User: I have an antibody Fv and its target, a bacterial winged helix DNA-binding domain-containing protein.

Target: MKALDGLDPVFEHRARLAIAVLLARHGEISFARFKQQLELTDGNLGAQLRKLEDAGCIALRRDFVERKPVTWYTLTSAGRKALDRHLQALQAVIATAAG

Starting design: VH: EVQLQESGPSLVKPSQTLSLTCSVTGDSITSDDWSWIRKFPGNKLEYMGYITITGFTLYHPSLKSRISITRDTSKNQYYLQLNSVTTEDTATYYCARDDLDYWGQGTSVTVSS VL: DIVLTQSPATLSVTPGDSVSLSCRASQSVKSRLHWYQQKSHESPRLLIKYASERVSGIPSRFSGSGSGTDFTLSINSVETEDFGMYFCQQSYLSLHTFGGGTKLEIK

The two are predicted to dock like this:
């Protein structure tokens, strides 16, 4: 099935897919907001974000809000394109099952 | 070869909604990401936002909730809506493939009473 | 947001002069910096992609260099058709931004 060739290993982990989708929807998201929405431990969330960053799919910036350090995350253009290809491949897989 | 063409009004009154259409030929709009850009009278370009192959949108923060980018895949068209316009929205509006390698010819929009 | 600062704002030259246009990014964009030319009544034209890759059909007198935060577009021996606006643009982040532009005009 050629559609499976379009799936990206970076996004095959459900947490990394969810992180990328949330960034695509909201633009920029803090570590704390990811914790609320994904119900992951700090360690697991941090590990998945590092994997996305190492793959070049997200960028981070550090800031302070009310004197506390905050890390903000956003998609790179490479991350957006990789997510697009992955989601398009999933759509193709679904179409094969439906038809 | 990909071609883009903007269409819509050239004159809009303040407080109204600006609505523009981009017609795409030579490619399916579901195969790529598409953007809107505008050029102000002082030759400043502003990247307004995009819509992706799966329908996600992201907008320039300065446009906040005034902007909406949508598409109609059956017509191979995508659209810009800009609400509550002021004279500061007077510009030439371009649609483009998001790699910014293919652009429409641009449409001049004046916001004036 | 990544701010791109272009300098100078205006560059007045005589055909045959060689010039350099600067673009500086507020944070690293790696090599995801592109250059456009826009003449009066025309759409922007992509000249250089990824800092230094000349697009097919662009004259060899145009070249680009730089990485990270500091980028240069060079025009060797300016011709009369080169006058107009020049913009840099970053595609490192999903939400792209443009520089303020440099106007290249006849002296």
């Amino acid at each position: 099935m050629k559609a499976l060739d379009g799936l990206d290993p970076v996004f095959e982990h459900r947490a990394r897919l969810a992180i990328a989708v949330l960034l695509a929807r909201h633009g920029e998201i803090s570590f704390a907001r990811f914790k609320q929405q994904l119900e992951l431990t700090d360690g697991n969330l941090g590990a998945q974000l590092r994997k996305l960053e190492d793959a070049g799919c997200i960028a981070l910036r550090r800031d302070f809000v009310e004197r506390k350090p905050v890390t903000w995350y956003t998609l790179t253009s490479a991350g957006r394109k990789a997510l697009d290809r992955h989601l398009q491949a999933l759509q193709a897989v679904i179409a094969t099952a439906a038809g | 070869e990909v071609q883009l063409q903007e269409s819509g009004p050239s004159l809009v009154k303040p407080s109204q909604t600006l609505s523009l259409t981009c017609s795409v030929t030579g490619d399916s709009i579901t195969s790529d990401d598409w953007s809107w850009i505008r050029k102000f009278p002082g030759n400043k370009l502003e990247y307004m936002g995009y819509i992706t192959i799966t329908g996600f949108t992201l907008y320039h923060p300065s446009l906040k909730s005034r902007i909406s980018i949508t598409r109609d895949t059956s017509k191979n068209q995508y659209y810009l809506q800009l609400n509550s316009v002021t004279t500061e929205d007077t510009a030439t509006y371009y649609c483009a493939r998001d790699d910014l390698d293919y652009w429409g010819q641009g449409t001049s929009v004046t916001v004036s009473s | 947001d990544i701010v791109l600062t272009q300098s100078p704002a205006t560059l007045s030259v005589t055909p045959g002069d060689s010039v350099s246009l600067s673009c500086r990014a507020s944070q690293s964009v790696k090599s995801r910096l592109h250059w456009y030319q826009q003449k009066s009544h025309e759409s922007p034209r992509l000249l250089i992609k990824y800092a230094s890759e000349r697009v097919s059909g662009i004259p060899s007198r145009f070249s680009g260099s730089g990485s990270g935060t500091d980028f240069t577009l060079s025009i060797n021996s300016v011709e009369t058709e080169d006058f107009g606006m020049y913009f840099c643009q970053q595609s490192y982040l999903s939400l792209h931004t443009f520089g303020g532009g440099t106007k290249l005009e006849i002296k």

How does the design sit?

Reply: All the structures and binding effects here are predicted by computation, and none is measured. Numbering is sequential along each chain. Binder residues carry VH or VL, and the others belong to the target.

The Fv lies along the target helix containing Arg80, Lys81 and Asp84. VH Asp33 forms salt bridges with Arg80 and Lys81 but sits near the like-charged Asp84, while in CDR-H3, VH Asp98 pairs with Arg80 and VH Asp99 with Lys81. CDR-H2 covers the helix out to Gln88, with VH Phe56 also reaching Val21, Ala24 and Arg25. CDR-L3 meets Ala59 and the stretch from Thr74 to Ser77, partly through backbone hydrogen bonds.

User: Each step is made on the running best and compared with it. What does VH I53L do?

Reply: Predicted affinity is higher, so this becomes the running best. The CDR-H2 leucine rests against Asp84 and Gln88 just as isoleucine does, and VH Thr52 gains contact with Asp84. Moving the side-chain branch may let the loop settle closer.

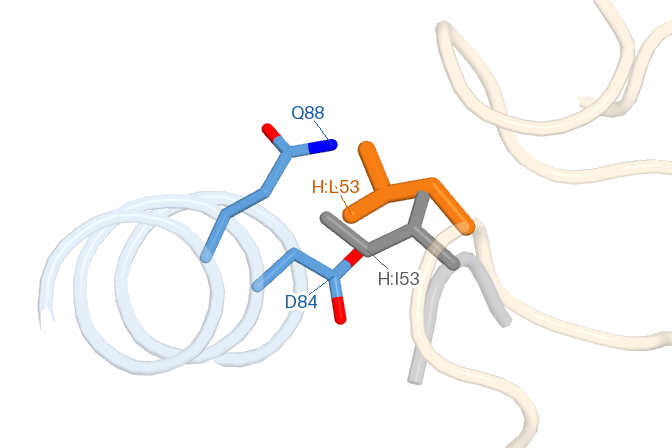
VH I53L beside Asp84 and Gln88, with the old side chain gray, the new one orange and target residues blue. Dashes in these pictures mark polar contacts in a single prediction; the text goes by what most predictions agree on, which may be fewer bonds.

User: What about VH D33Q, VH T52S and VL S94D together?

Reply: The combination ranks worse and is dropped. VH Gln33 hydrogen-bonds to Arg80 in place of the aspartate's salt bridges, VH Ser52 hydrogen-bonds to Asp84 but leaves Arg80, and VL Asp94 turns a hydrogen bond with Arg80 into a salt bridge. CDR-H2 also loses Val21, Ala24 and Gly27. No single substitution can be blamed.

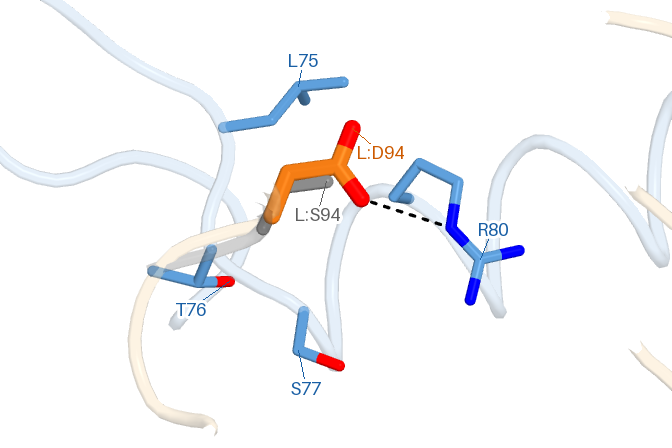
VL S94D with Leu75, Thr76, Ser77 and Arg80.

User: And VH T57S with VL S94D and VL L95P?

Reply: These are predicted to strengthen binding, and all three are carried forward. The pose shifts: VL Asp94 leaves Leu75, hydrogen-bonds to Ser77 and forms a salt bridge with Arg80. VH Asp33, VH Tyr50 and VH Thr52 lose contacts with Arg80, while VH Thr52 and VH Thr54 gain hydrogen bonds to Asp84. Neither VH Ser57 nor VL Pro95 makes a lasting contact. The proline may shape CDR-L3, but this step cannot divide the credit.

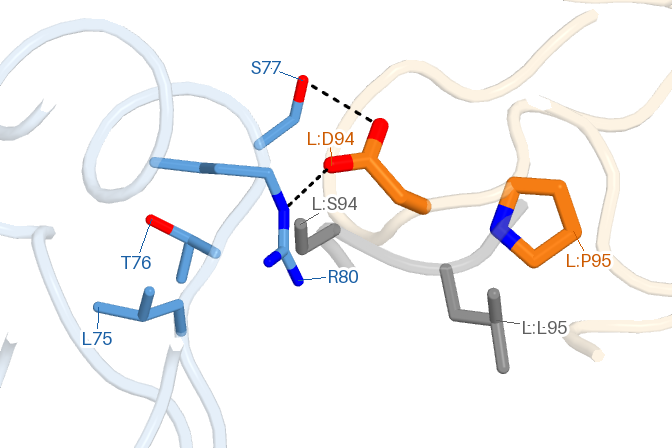
VL S94D and VL L95P with Leu75, Thr76, Ser77 and Arg80.

User: What happens with VL D94R?

Reply: It is far less likely to bind, by the model, and is discarded. The aspartate engages Ser77 and Arg80, whereas the variant cannot be placed reliably. A long positive side chain facing Arg80 probably replaces attraction with repulsion.

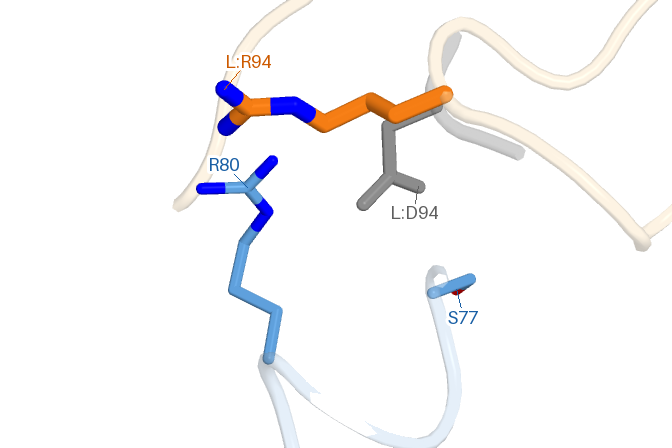
VL D94R, laid onto the earlier design's pose, with Ser77 and Arg80.

User: How does VH T52S fare alone?

Reply: It ranks better and joins the running best. Both side chains hydrogen-bond to Asp84, so the contacts do not explain the gain. Perhaps the hydroxyl fits more easily without threonine's methyl group.

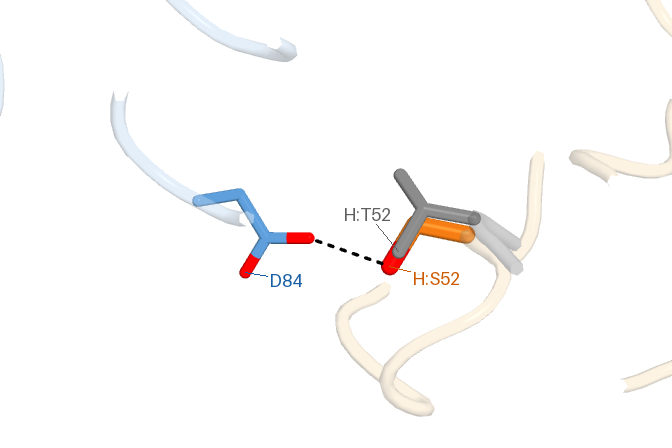
VH T52S beside Asp84.

User: And VL D94S?

Reply: Predicted affinity is much lower, so the aspartate stays. Serine only grazes Ser77, giving up the hydrogen bond there and the Arg80 salt bridge, and VH Thr54 loses a hydrogen bond to Asp84. New contacts from VH Leu53 and VL Ser91 do not compensate. Since a neutral residue also costs so much, the negative charge itself appears to matter.

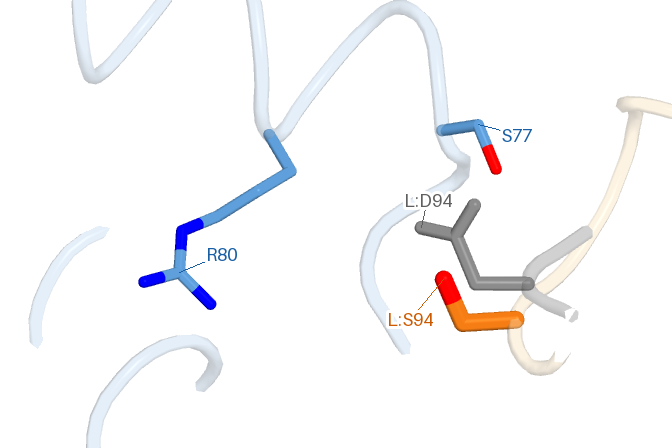
VL D94S with Ser77 and Arg80.

User: What if VL R32Y, VL L93V and VL D94S come together?

Reply: That set ranks far worse and is left behind, with no trustworthy pose. In the running best, VL Arg32 of CDR-L1 skims Ala78, VL Leu93 lies against Thr76, and VL Asp94 holds Ser77 and Arg80. Losing the aspartate could be enough, so little can be said about the other two.

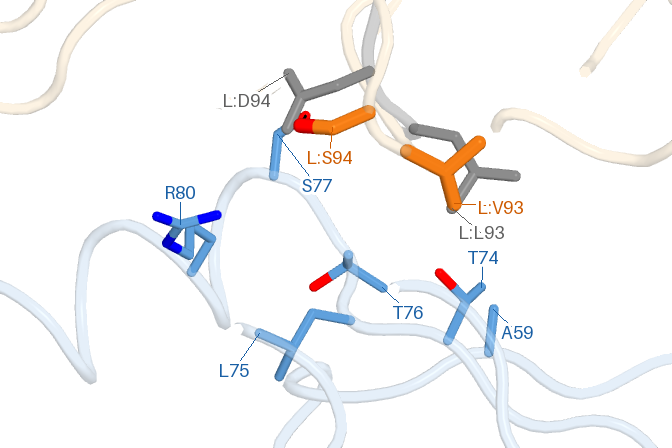
VL L93V and VL D94S with Ala59, Thr74 to Ser77, and Arg80.

User: How about VH S52D, VH L53I and VH D98F?

Reply: Together they are predicted to weaken binding greatly, and none is kept. The model finds no convincing arrangement. An aspartate replaces the serine bonded to Asp84, isoleucine replaces the leucine against Arg85, and phenylalanine removes a salt bridge to Lys81. Repulsion from Asp84 and the lost charge pair are both plausible causes.

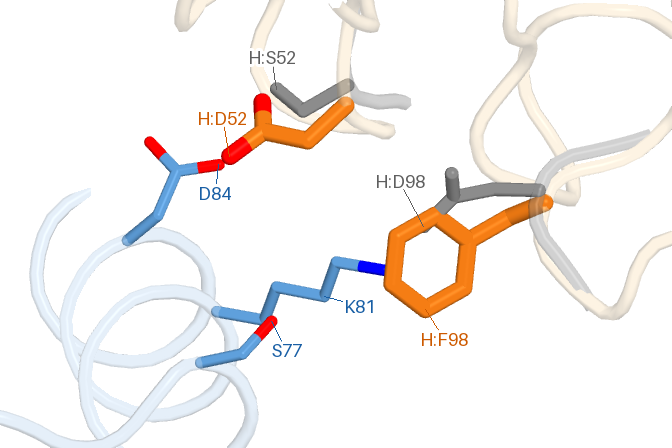
VH S52D and VH D98F, laid onto the earlier design's pose, with Ser77, Lys81 and Asp84.

User: What does VH D33Q do by itself?

Reply: The design is more likely to bind, by the model, and becomes the running best. This CDR-H1 glutamine still lies against Lys81 but has no salt bridge. VH Asp32 picks one up with Lys81, VH Leu53 also reaches that lysine, and the VH Thr30 backbone bonds to Gln88. A neutral residue may suit a spot near Asp84 when neighbors can supply the charge. This substitution and VH T52S both belong to the rejected second step, so a group's result need not apply to its members.

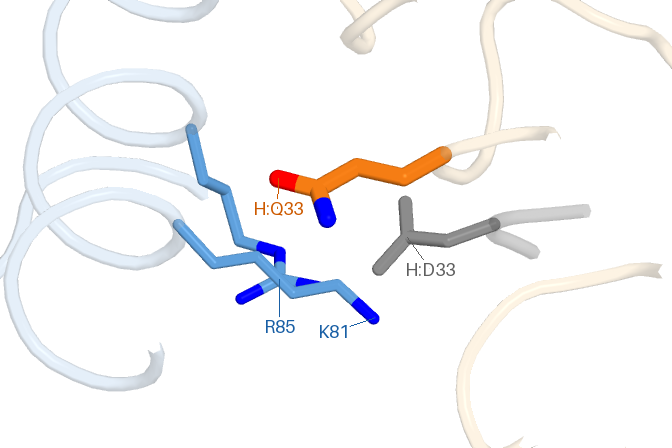
VH D33Q with Lys81 and Arg85.

User: And VH L53I on its own?

Reply: Predicted affinity is about the same, and leucine is retained. Isoleucine keeps the contacts with Arg85 and Gln88 and the backbone bond to Asp84. It loses Lys81 and the backbone bond to Gln88, while VH Thr54 gains Leu87. Leucine's earlier advantage seems to depend on the surrounding design.

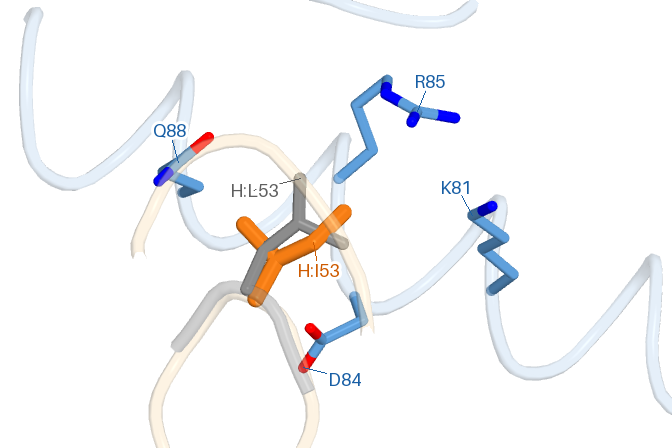
VH L53I with Lys81, Asp84, Arg85 and Gln88.

User: What about VH Y50E?

Reply: It ranks worse and is dropped. The CDR-H2 tyrosine only brushes Arg80, and glutamate forms no stable contact despite its complementary charge. Such slight contact hardly explains the loss, though the ring may support the neighboring loops.

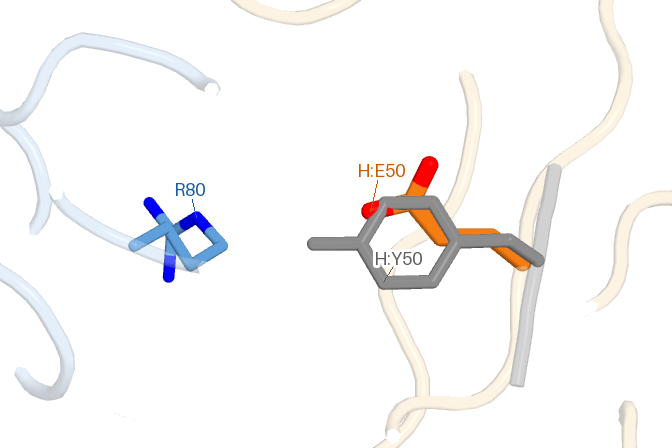
VH Y50E beside Arg80.

User: And VL H96D?

Reply: Binding is predicted to weaken sharply, so histidine stays. Its CDR-L3 side chain sits against Ser77 and hydrogen-bonds to it, while the variant has no dependable pose. Aspartate may be too short to do the same, or may add too much negative charge near VL Asp94.

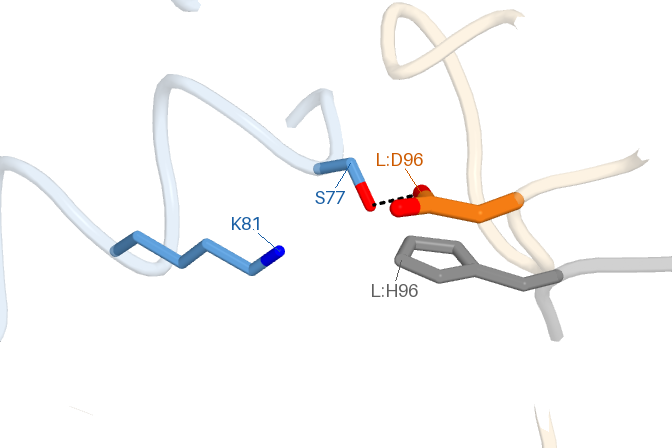
VL H96D with Ser77 and Lys81.

User: What comes of VH S52A?

Reply: Predicted affinity is lower, and it is not kept. Alanine touches Asp84 but cannot hydrogen-bond through its side chain. VH Leu53 and VH Thr54 lose their backbone bonds to Asp84 too, and VH Leu53 leaves Lys81, suggesting that the hydroxyl helps position the loop.

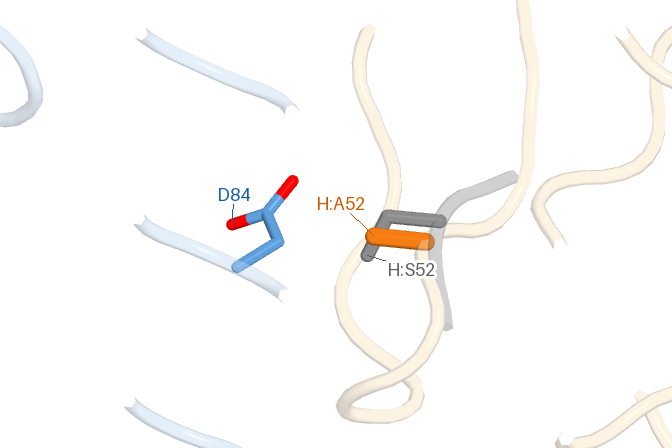
VH S52A beside Asp84.

User: And VH S52K?

Reply: This ranks far worse and is rejected. The serine's bond to Asp84 gives way to a complex the model cannot settle on. Lysine could in principle pair with Asp84, but it is probably too long for the space and brings positive charge near Arg80.

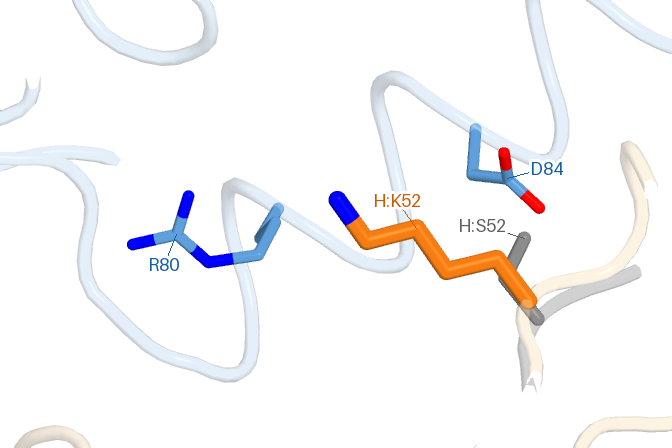
VH S52K, laid onto the earlier design's pose, with Arg80 and Asp84.

User: What does VL Y92G do?

Reply: It makes the design much less likely to bind, by the model, so tyrosine remains. The tyrosine lies against Ala59 and Thr76, and its backbone bonds to that of Ser77. Glycine keeps only a faint touch on Ala59. The pose moves, giving CDR-H1 new hydrogen bonds but costing CDR-H2 bonds to Asp84 and Gln88. The ring likely steadies the whole interface.

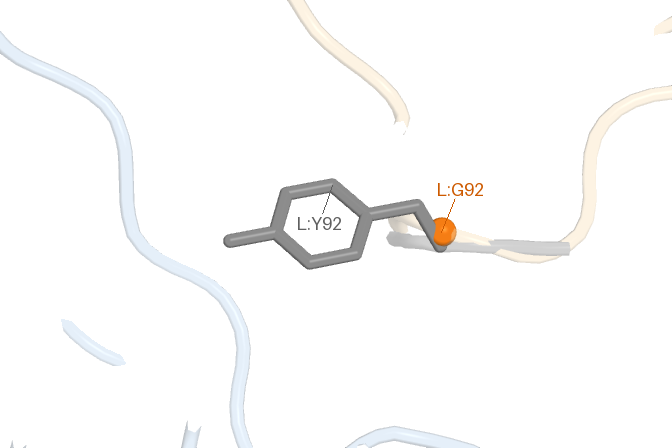
VL Y92G, with the old binder laid onto the new pose and no target residue close enough to be drawn.

User: How does VH L53E fare?

Reply: Predicted affinity is far lower, and it is set aside. Glutamate gains a salt bridge with Arg85 but loses leucine's contacts with Lys81, Asp84 and Gln88. VH Gln33 gains a bond to Lys81, yet VH Thr30, VH Asp32 and VH Thr54 each lose an interaction. A charge so near Asp84 may unseat the loop, outweighing the new pair.

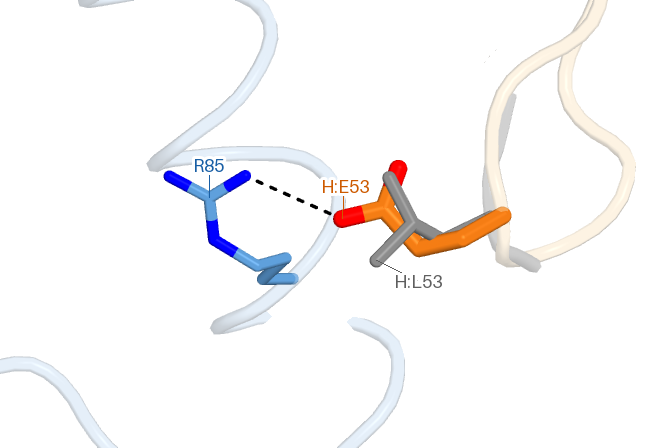
VH L53E beside Arg85, with the old binder laid onto the new pose.

User: What about VH L53G, VL S91T and VL L93N?

Reply: The trio ranks far worse and is discarded, with no reliable placement. It removes the leucine spanning Lys81, Arg85 and Gln88, enlarges a serine that scarcely meets Ser77, and makes the leucine against Thr76 polar. Lost nonpolar contact on both chains is a reasonable guess, but the effects cannot be separated.

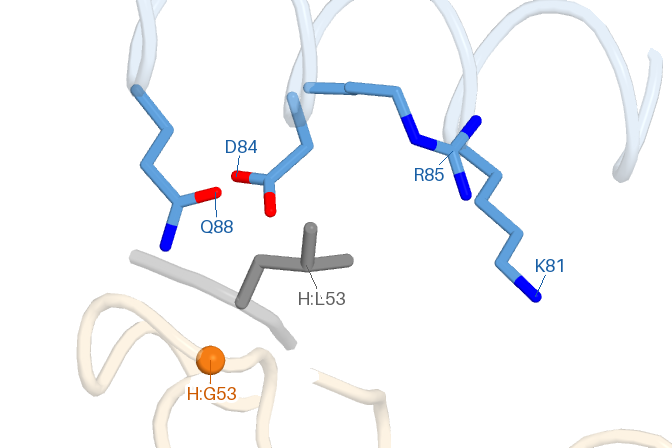
VH L53G, laid onto the earlier design's pose, with Lys81, Asp84, Arg85 and Gln88.

User: And VH T30V?

Reply: It ranks about level, so threonine stays. This CDR-H1 position bonds to Gln88 through its backbone, which the similarly shaped valine does as well.

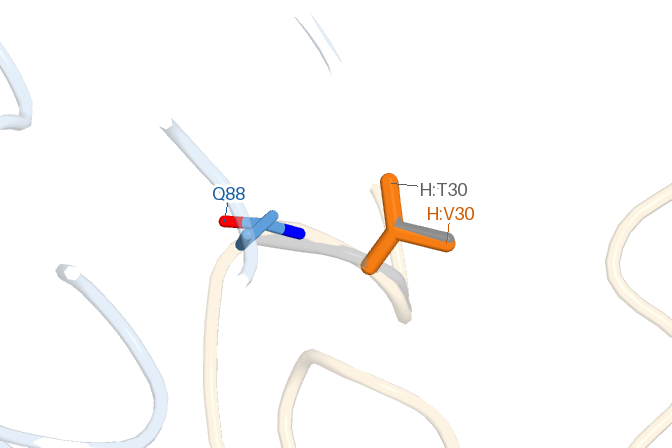
VH T30V beside Gln88.

User: Which design is best overall?

Reply: It is the one carrying VH D33Q, VH T52S, VH I53L, VH T57S, VL S94D and VL L95P. It ranks far better than the start, and its predicted interface is confident.

Final design: VH: EVQLQESGPSLVKPSQTLSLTCSVTGDSITSDQWSWIRKFPGNKLEYMGYISLTGFSLYHPSLKSRISITRDTSKNQYYLQLNSVTTEDTATYYCARDDLDYWGQGTSVTVSS VL: DIVLTQSPATLSVTPGDSVSLSCRASQSVKSRLHWYQQKSHESPRLLIKYASERVSGIPSRFSGSGSGTDFTLSINSVETEDFGMYFCQQSYLDPHTFGGGTKLEIK

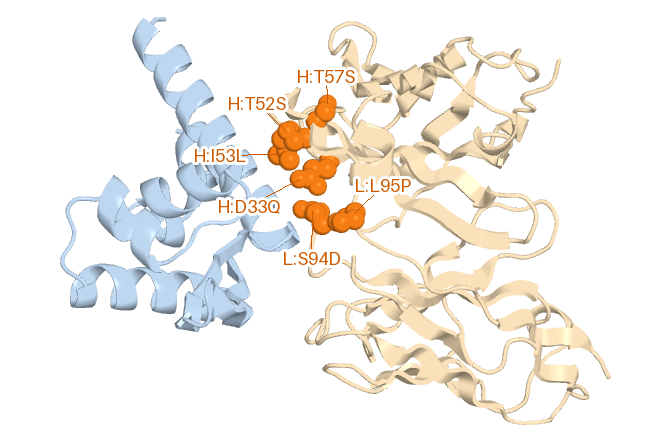
The whole final complex, with the target pale blue, the binder pale orange and side chains that differ from the start as orange spheres.

User: So what does this target want from a binder?

Reply: The predictions favor holding the helix at both ends. Near its start, they favor a negative VL Asp94 for Arg80 and Ser77, VL His96 bonded to Ser77, and a large side chain, VL Tyr92, against Ala59 and Thr76. Farther along, they favor a small hydroxyl at VH 52 for Asp84, supported by VH Thr54, and a nonpolar leucine or isoleucine at VH 53 against Arg85 and Gln88. In between, Lys81 pairs with VH Asp32 and VH Asp98, while neutral glutamine is preferred to aspartate at VH 33. VH 30 accepts threonine or valine.

They disfavor serine or arginine at VL 94, glycine at VL 92, and alanine or lysine at VH 52. Although the helix is rich in positive residues, they also disfavor acidic replacements at VH 50, VH 53 and VL 96. A charge seems to help only where it meets a partner without disturbing the contacts around it.